Student: Let's start with the two sequences. The target is a DUF1579 domain-containing protein from Bacteria, and the binder is an 89-residue minibinder.
Target: MADDGGTGARAHGRTPEPHPDLKGLDRLVGTWEVSGEARGRVTFEWMEGGFFLTQRVHLEHEGQEIKGVEIIGHEKPFGAEPSEEIRSRFYASTGDTLDYVYEMEGDALTIWAGGKGSPAYYRGTFGADGDTLTGAWHYPGGGGYETTSTRVG
Starting binder: GRAEVDRLIDRFERLAADRDADEVEVWYALAELKKLVRDHPDELSPAQVERMYQAAERLRRNGGLPQALRWQLRSFAAQAERLLRRMRQ

The predicted pose of the binder on its target:
């Protein structure tokens, strides 16, 4: 049956592909030196398969060290559909876990603390060559902070 | 001045004592205290900073507040603790 080729192709020899909206996160890949009100280094790297981006973080902000690993992607409980949003969890060296939602639109990166629409969020803009990311965390009352990230690797 | 500092700390402490504190009000109160510690640390007494520290510790343990806010409260508590240590030098 000619149609078995389509069904068979989907069942055999077909590898699931990451959602296309993850392609925008490719702009983050590499090692960045962070300056401004937080300082240090972060490294973004795709996990095998391309479904999840990791960020290794070693920063200092307001005299506090921030270290840990963040896993970013569509959450997909076994046997379920992947989440519609790009979600992440940061695993801090303190043992705390913090959840976020990532959105990329044009040159703008938004990271919502907890969930989309949160009053606590990061917004940054990539420079023309893609080697700078300038942005800030925003909190109600103006208690956020600004950073510039410059790719170094 | 000092009266303004005490009013800001009083507000923060009232929020810390309220199990149902409104998260937006806590954000605003925290922002005001962070500004005060950043811009006018010489206008603070050790007793005032101790009050800030204790209130922040209480608020960060309030499970009714969002994790992002509790994370920032933890950072502020650590900042207040460091300021106290410097003041005792």
């Amino acid at each position: 049956m000619a149609d078995d080729g389509g069904t068979g192709a989907r069942a055999h020899g077909r590898t699931p592909e990451p959602h296309p909206d993850l392609k925008g996160l490719d702009r983050l890949v590499g090692t960045w030196e962070v300056s401004g009100e937080a300082r240090g280094r972060v490294t973004f790297e795709w996990m095998e398969g391309g479904f999840f981006l990791t960020q290794r973080v070693h920063l200092e902000h307001e005299g506090q060290e921030i270290k840990g690993v963040e896993i970013i992607g569509h959450e997909k409980p076994f046997g379920a559909e992947p989440s519609e949003e790009i979600r992440s969890r940061f695993y801090a060296s303190t043992g705390d876990t913090l959840d976020y939602v990532y959105e990329m639109e044009g040159d703008a990166l938004t990271i919502w603390a907890g969930g989309k629409g949160s009053p606590a969020y990061y917004r940054g803009t990539f420079g023309a060559d893609g080697d700078t990311l300038t942005g800030a965390w925003h909190y109600p009352g103006g208690g956020g902070y600004e950073t510039t990230s410059t790719r170094v690797g | 001045g000092r009266a303004e500092v005490d009013r800001l700390i009083d507000r923060f402490e009232r929020l810390a004592a309220d199990r149902d504190a409104d998260e937006v009000e806590v954000w605003y109160a925290l922002a005001e205290l962070k500004k005060l510690v950043r811009d006018h640390p010489d206008e603070l007494s050790p007793a005032q900073v101790e009050r800030m520290y204790q209130a922040a510790e209480r608020l960060r343990r309030n499970g009714g507040l969002p994790q992002a806010l509790r994370w920032q409260l933890r950072s502020f508590a650590a900042q207040a603790e460091r300021l106290l240590r410097r003041m005792r030098q």
What does the site look like?

Tutor: It combines strand residues, among them the target's A92, D96, L98 and A120, with loops holding E62, G63 and the stretch Y139 to G143. The binder faces it with helices 2 and 4. On helix 2, W27 packs against the target's A120, Y139 and P140, Y28 and A31 lie along its 140s loop, and K34 forms a salt bridge with its E62. On helix 4, W71 covers the target's D96 and L98, Q72 hydrogen-bonds to its Y139, A78 touches its Q64, and R82 reaches its E62 and G63. The structures and the binding changes we discuss are all computed; nothing was measured in a lab.

Student: I'll call the running best the template. The first trial is Q54R, on the binder's helix 3. What does a positive charge do there?

Tutor: Predicted affinity is essentially unchanged, so the template stays as it is. Neither Q54 nor R54 makes a steady contact with the target. Probably the position is simply too far from the site for its charge to matter.

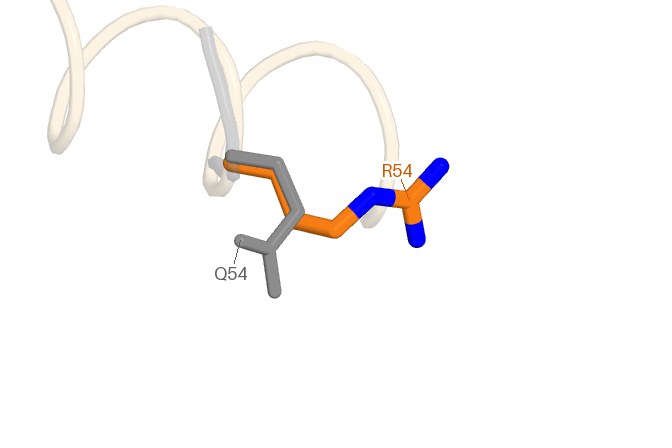
Q54R on the binder, old side chain in gray and new one in orange, with no target residue (blue) close enough to be drawn. These views use one predicted model apiece and draw its polar contacts as dashes; the text counts only contacts that most of the models share.

Student: The next trial is E23P, on helix 2. Does proline suit that spot?

Tutor: It ranks level with the template, which is kept. The binder's E23 only grazes the target's P119, and P23 loses even that, while the binder's R74 picks up a contact with the target's T94. With so little at stake at position 23, a small effect is perhaps unsurprising.

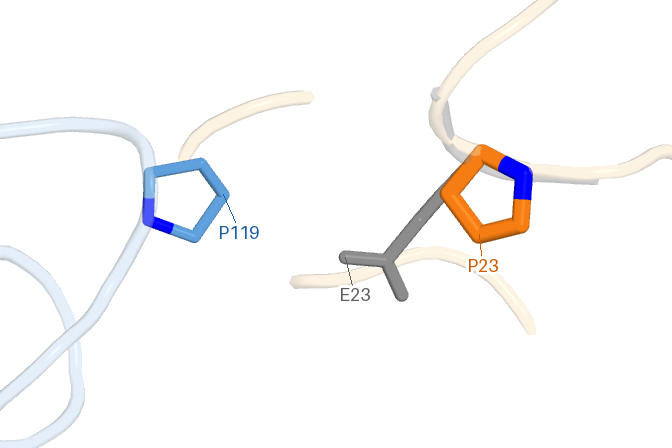
E23P on the binder, with the target's P119.

Student: Now Q72V, on helix 4. It swaps a polar side chain for a smaller, greasy one. Is that a gain or a loss?

Tutor: It comes out ahead in the prediction, and V72 joins the template. Q72 both packs on the target's Y139 and hydrogen-bonds to it; V72 gives up the hydrogen bond but keeps the packing. A nonpolar side chain may simply suit the tyrosine's aromatic ring better. The binder's R74 also gains a salt bridge with the target's D96, which could contribute.

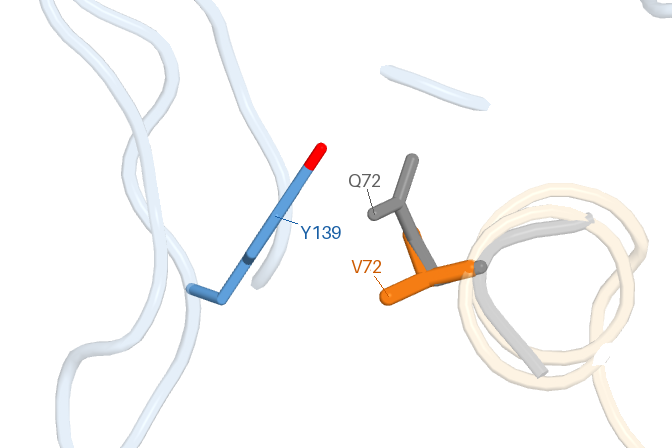
Q72V on the binder, with the target's Y139.

Student: Q79W is next, also on helix 4. Can a large aromatic find something to hold?

Tutor: No difference worth the name is predicted, and the template keeps Q79. That glutamine packs on the target's E62, whereas W79 has no steady contact. Tryptophan's bulk and aromaticity offer nothing obvious to an acidic side chain, though losing the contact costs little here.

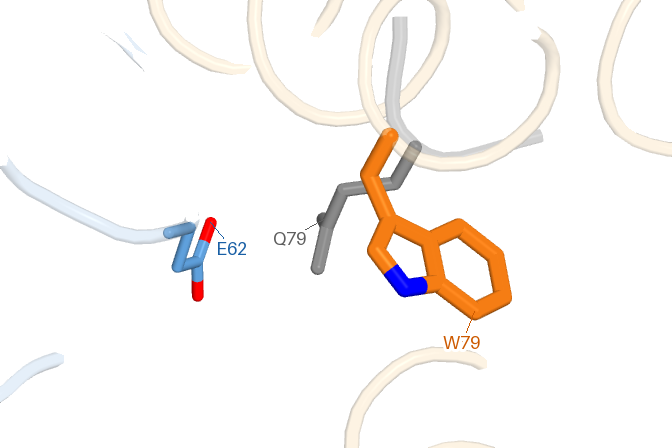
Q79W on the binder, with the target's E62.

Student: The following trial makes two changes on helix 2, E23L+W27M. How does the pair do?

Tutor: It is predicted to diminish binding severely, so both changes are dropped. In the template, W27 packs on the target's A120, Y139 and P140, while E23 just brushes P119. With the pair in place, the model no longer places the binder confidently. Losing the broad aromatic surface of W27 is a likely cause, but the trial can't separate the two changes.

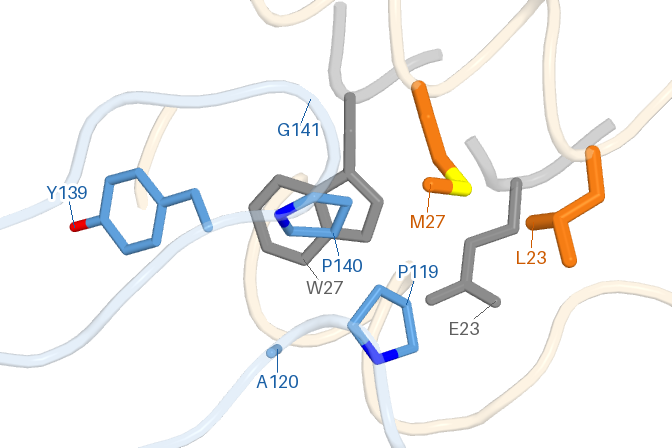
E23L+W27M on the binder, with the target's P119, A120, Y139, P140 and G141.

Student: E23L returns in the next trial, this time as E23L+A31H. What happens along the glycine loop?

Tutor: The pair ranks lower, a plain loss though not a collapse, and the template is unchanged. A31 packs on the target's G141 and G142; H31 shifts to G142 and G143. L23 has no steady contact. Elsewhere, the binder's W71 loses D96 of the target while its Q67 gains D99. Histidine's extra size may disturb the close fit at the loop, but E23L could share the blame.

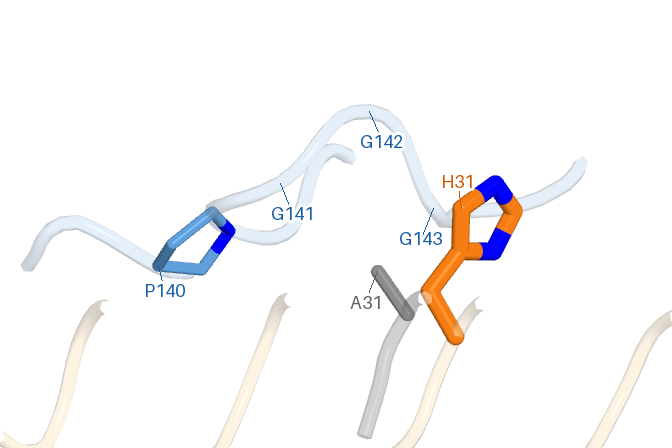
A31H on the binder, with the target's P140, G141, G142 and G143.

Student: Let's move to A68K, on helix 4. Would a long, charged side chain help there?

Tutor: Predicted affinity is far lower, and A68 stays in the template. The small alanine lightly touches the target's A113 and A120. With K68, the confident placement of the binder disappears. The likely reason is that a positive charge is poorly matched to those nonpolar alanines.

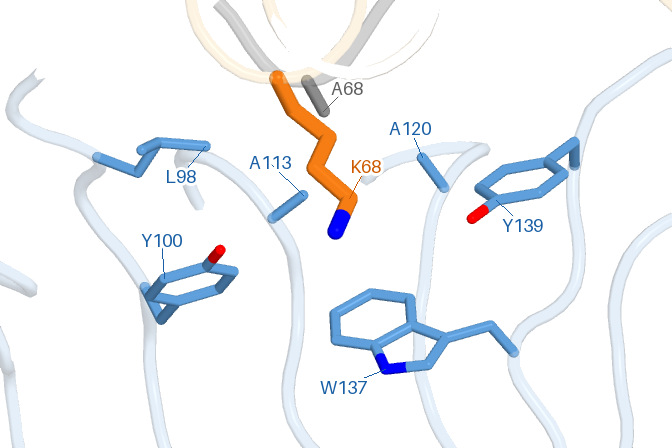
A68K on the binder, with the target's L98, Y100, A113, A120, W137 and Y139.

Student: Another double: Y28E+R38K, both on helix 2. One removes an aromatic, the other keeps a positive charge. Which way does it go?

Tutor: The pair is predicted to boost binding, and both changes enter the template. Y28 packs on the target's P140 and G141; E28 keeps only P140. R38 has no steady contact, while K38 forms a salt bridge with the target's E37. The binder's V24 also gains packing on P140. The new pairing of opposite charges may help, but nothing here tells us how much either change contributes.

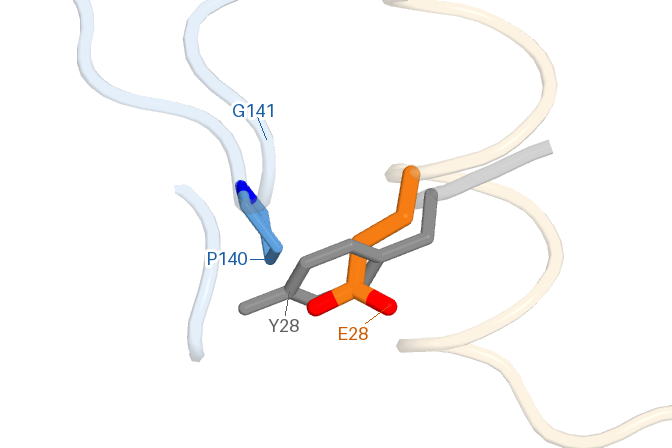
Y28E on the binder, with the target's P140 and G141.

Student: Then position 68 comes back, with A68F. Is a big aromatic any better than lysine?

Tutor: Yes, it ranks higher than the template, and F68 is carried forward. Where A68 barely meets the target's A113, F68 packs on Y100, A113, A120, W137 and Y139. A large nonpolar ring probably suits this mix of aromatic and small nonpolar residues, which also fits the poor showing of the charged lysine.

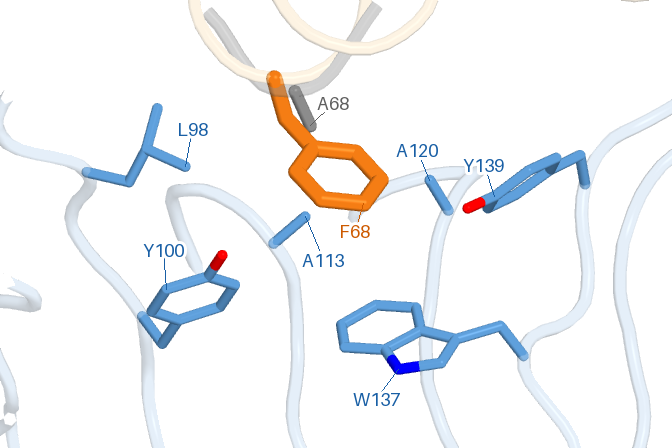
A68F on the binder, with the target's L98, Y100, A113, A120, W137 and Y139.

Student: Next is E23Q+A78L, one change on each main helix. Do they shift anything?

Tutor: Hardly: the pair is predicted to bind about as well as the template, which stays put. Q23 packs on the target's P119 just as E23 does, and L78 touches Q64 as lightly as A78 does. The unchanged contacts agree with the flat result, although two opposing small effects could also cancel.

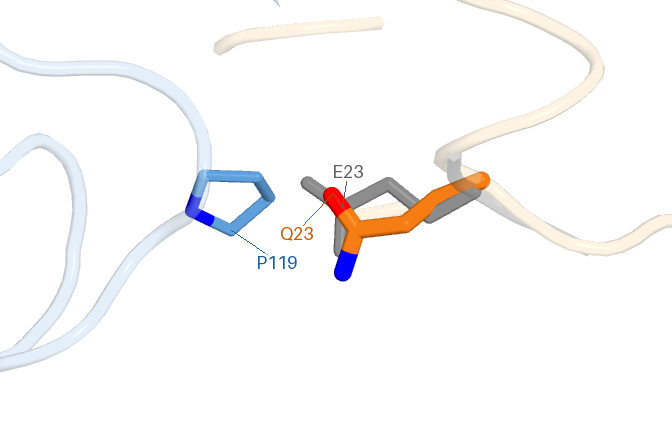
E23Q on the binder, with the target's P119.

Student: Position 79 again, now as Q79V. Does a smaller nonpolar side chain fare differently from tryptophan?

Tutor: It also leaves predicted affinity where it was, so Q79 remains. V79 only skims the target's E62, on which Q79 packs, but the binder's S75 gains a hydrogen bond to that same glutamate. That gain may offset the weaker contact.

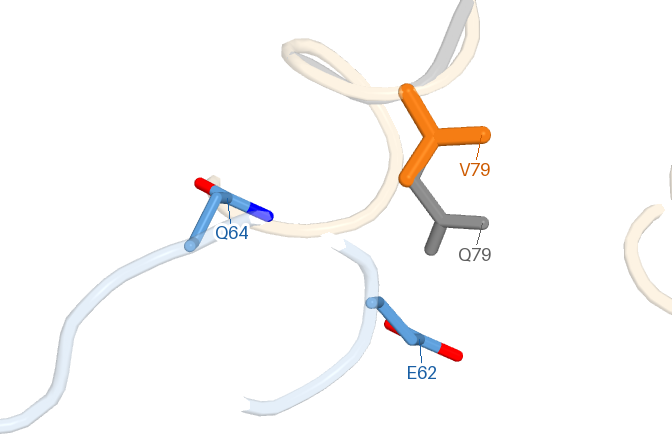
Q79V on the binder, with the target's E62 and Q64.

Student: What about Q67S, a shorter polar side chain on helix 4?

Tutor: The prediction sees no real change, and the template keeps Q67. The glutamine packs on the target's L98 and hydrogen-bonds to the backbone of D99. S67, being shorter, loses that bond and keeps a faint touch on L98. The contacts alone don't explain why the loss costs so little.

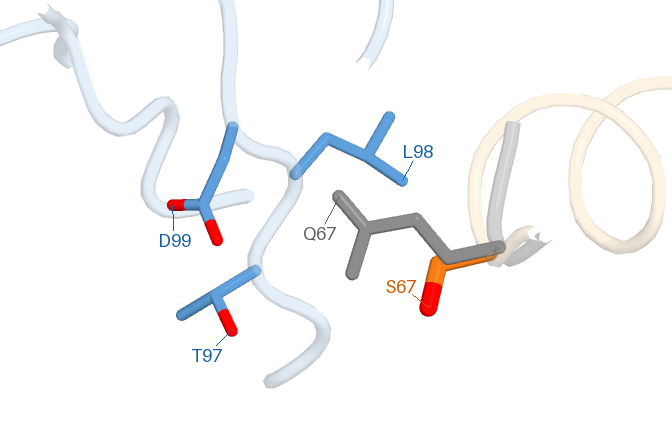
Q67S on the binder, with the target's T97, L98 and D99.

Student: Now R74Y, at the arginine that pairs with the target's D96. Is that salt bridge needed?

Tutor: Apparently not much: the change ranks on a par with the template, which is retained. Y74 has no charge to pair with D96 and only lightly touches the target's Q64. The salt bridge may add little to the predicted binding.

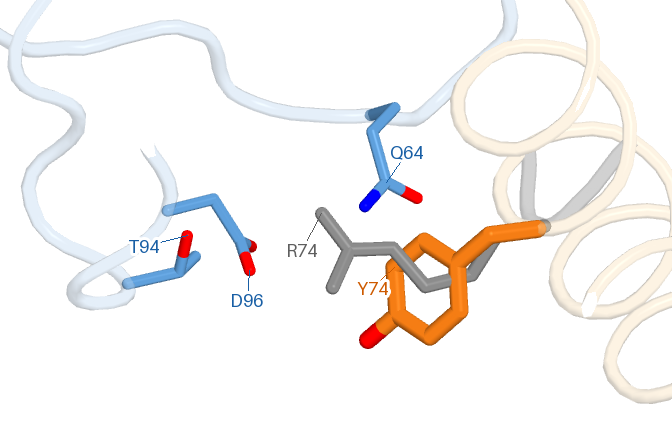
R74Y on the binder, with the target's Q64, T94 and D96.

Student: And R74N, which is smaller and also uncharged?

Tutor: Again the outcome is a near tie, and R74 stays. N74 makes no steady contact at all, so the salt bridge goes with nothing replacing it. That supports the same cautious reading.

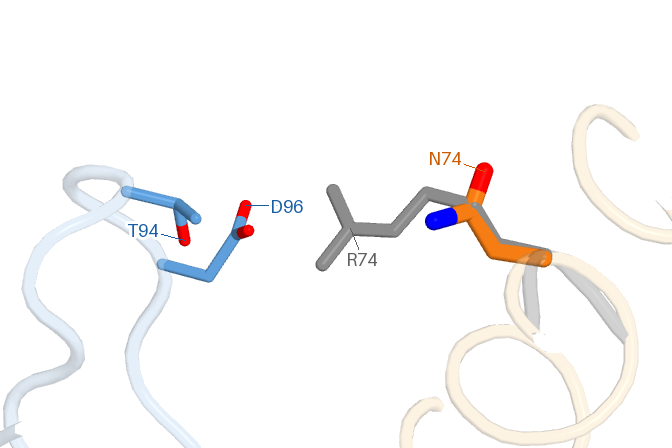
R74N on the binder, with the target's T94 and D96.

Student: Then R74K, which keeps the charge. Does that stand out?

Tutor: It doesn't; predicted affinity holds steady and the template is unchanged. K74 preserves the salt bridge with the target's D96, as its positive charge would suggest. So with or without that bridge, the ranking barely moves.

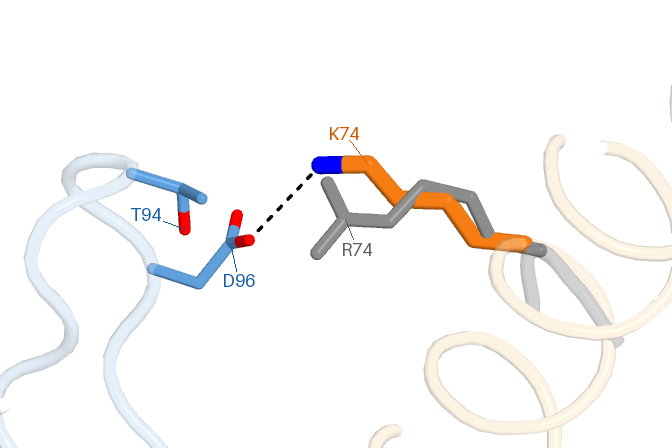
R74K on the binder, with the target's T94 and D96.

Student: Are we at the end of the trials? Which design stands as the best?

Tutor: We are, and it is the template carrying Q72V, Y28E+R38K and A68F. Its predicted affinity is far higher than the starting design's, and its interface is modelled with confidence.
Final binder: GRAEVDRLIDRFERLAADRDADEVEVWEALAELKKLVKDHPDELSPAQVERMYQAAERLRRNGGLPQFLRWVLRSFAAQAERLLRRMRQ

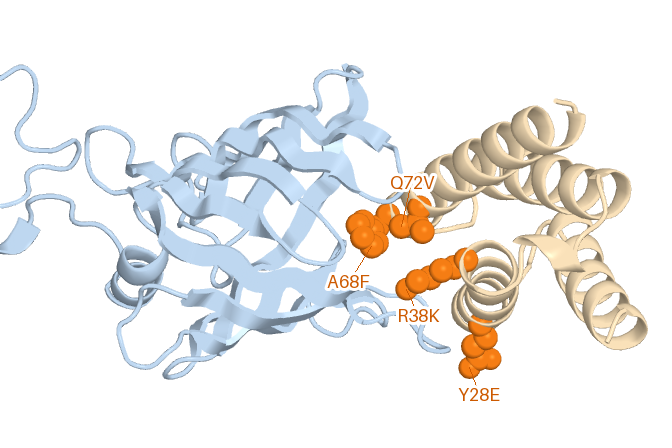
The whole final complex, target in pale blue and binder in pale orange, with the side chains that differ from the start as orange spheres.

Student: So what does this target want from a binder?

Tutor: The predictions favor a nonpolar core. At position 68, a large aromatic reaches the target's Y100, A113, A120, W137 and Y139, and a lysine should be avoided. At 72, a small nonpolar side chain against Y139 does better than glutamine. At 27, keeping tryptophan on A120, Y139 and P140 looks wise, though its replacement was tried only alongside E23L.

Along the glycine loop, a small residue at 31 seems the safer choice, with the same caution about E23L. Near the target's acidic E37, a lysine at 38 is worth having, but its benefit can't be separated from that of glutamate at 28. K34 and R82 also meet the acidic E62 region, and W71 covers A92, D96 and L98; none of these three was varied, so their importance is untested.

Positions 54, 67, 74 and 79 tolerate the changes tried, so they offer little predicted gain. Position 23 accepts proline, while its leucine appeared only in losing pairs. The broader lesson is to match the nonpolar patch first, and not to assume that every hydrogen bond or salt bridge earns its place.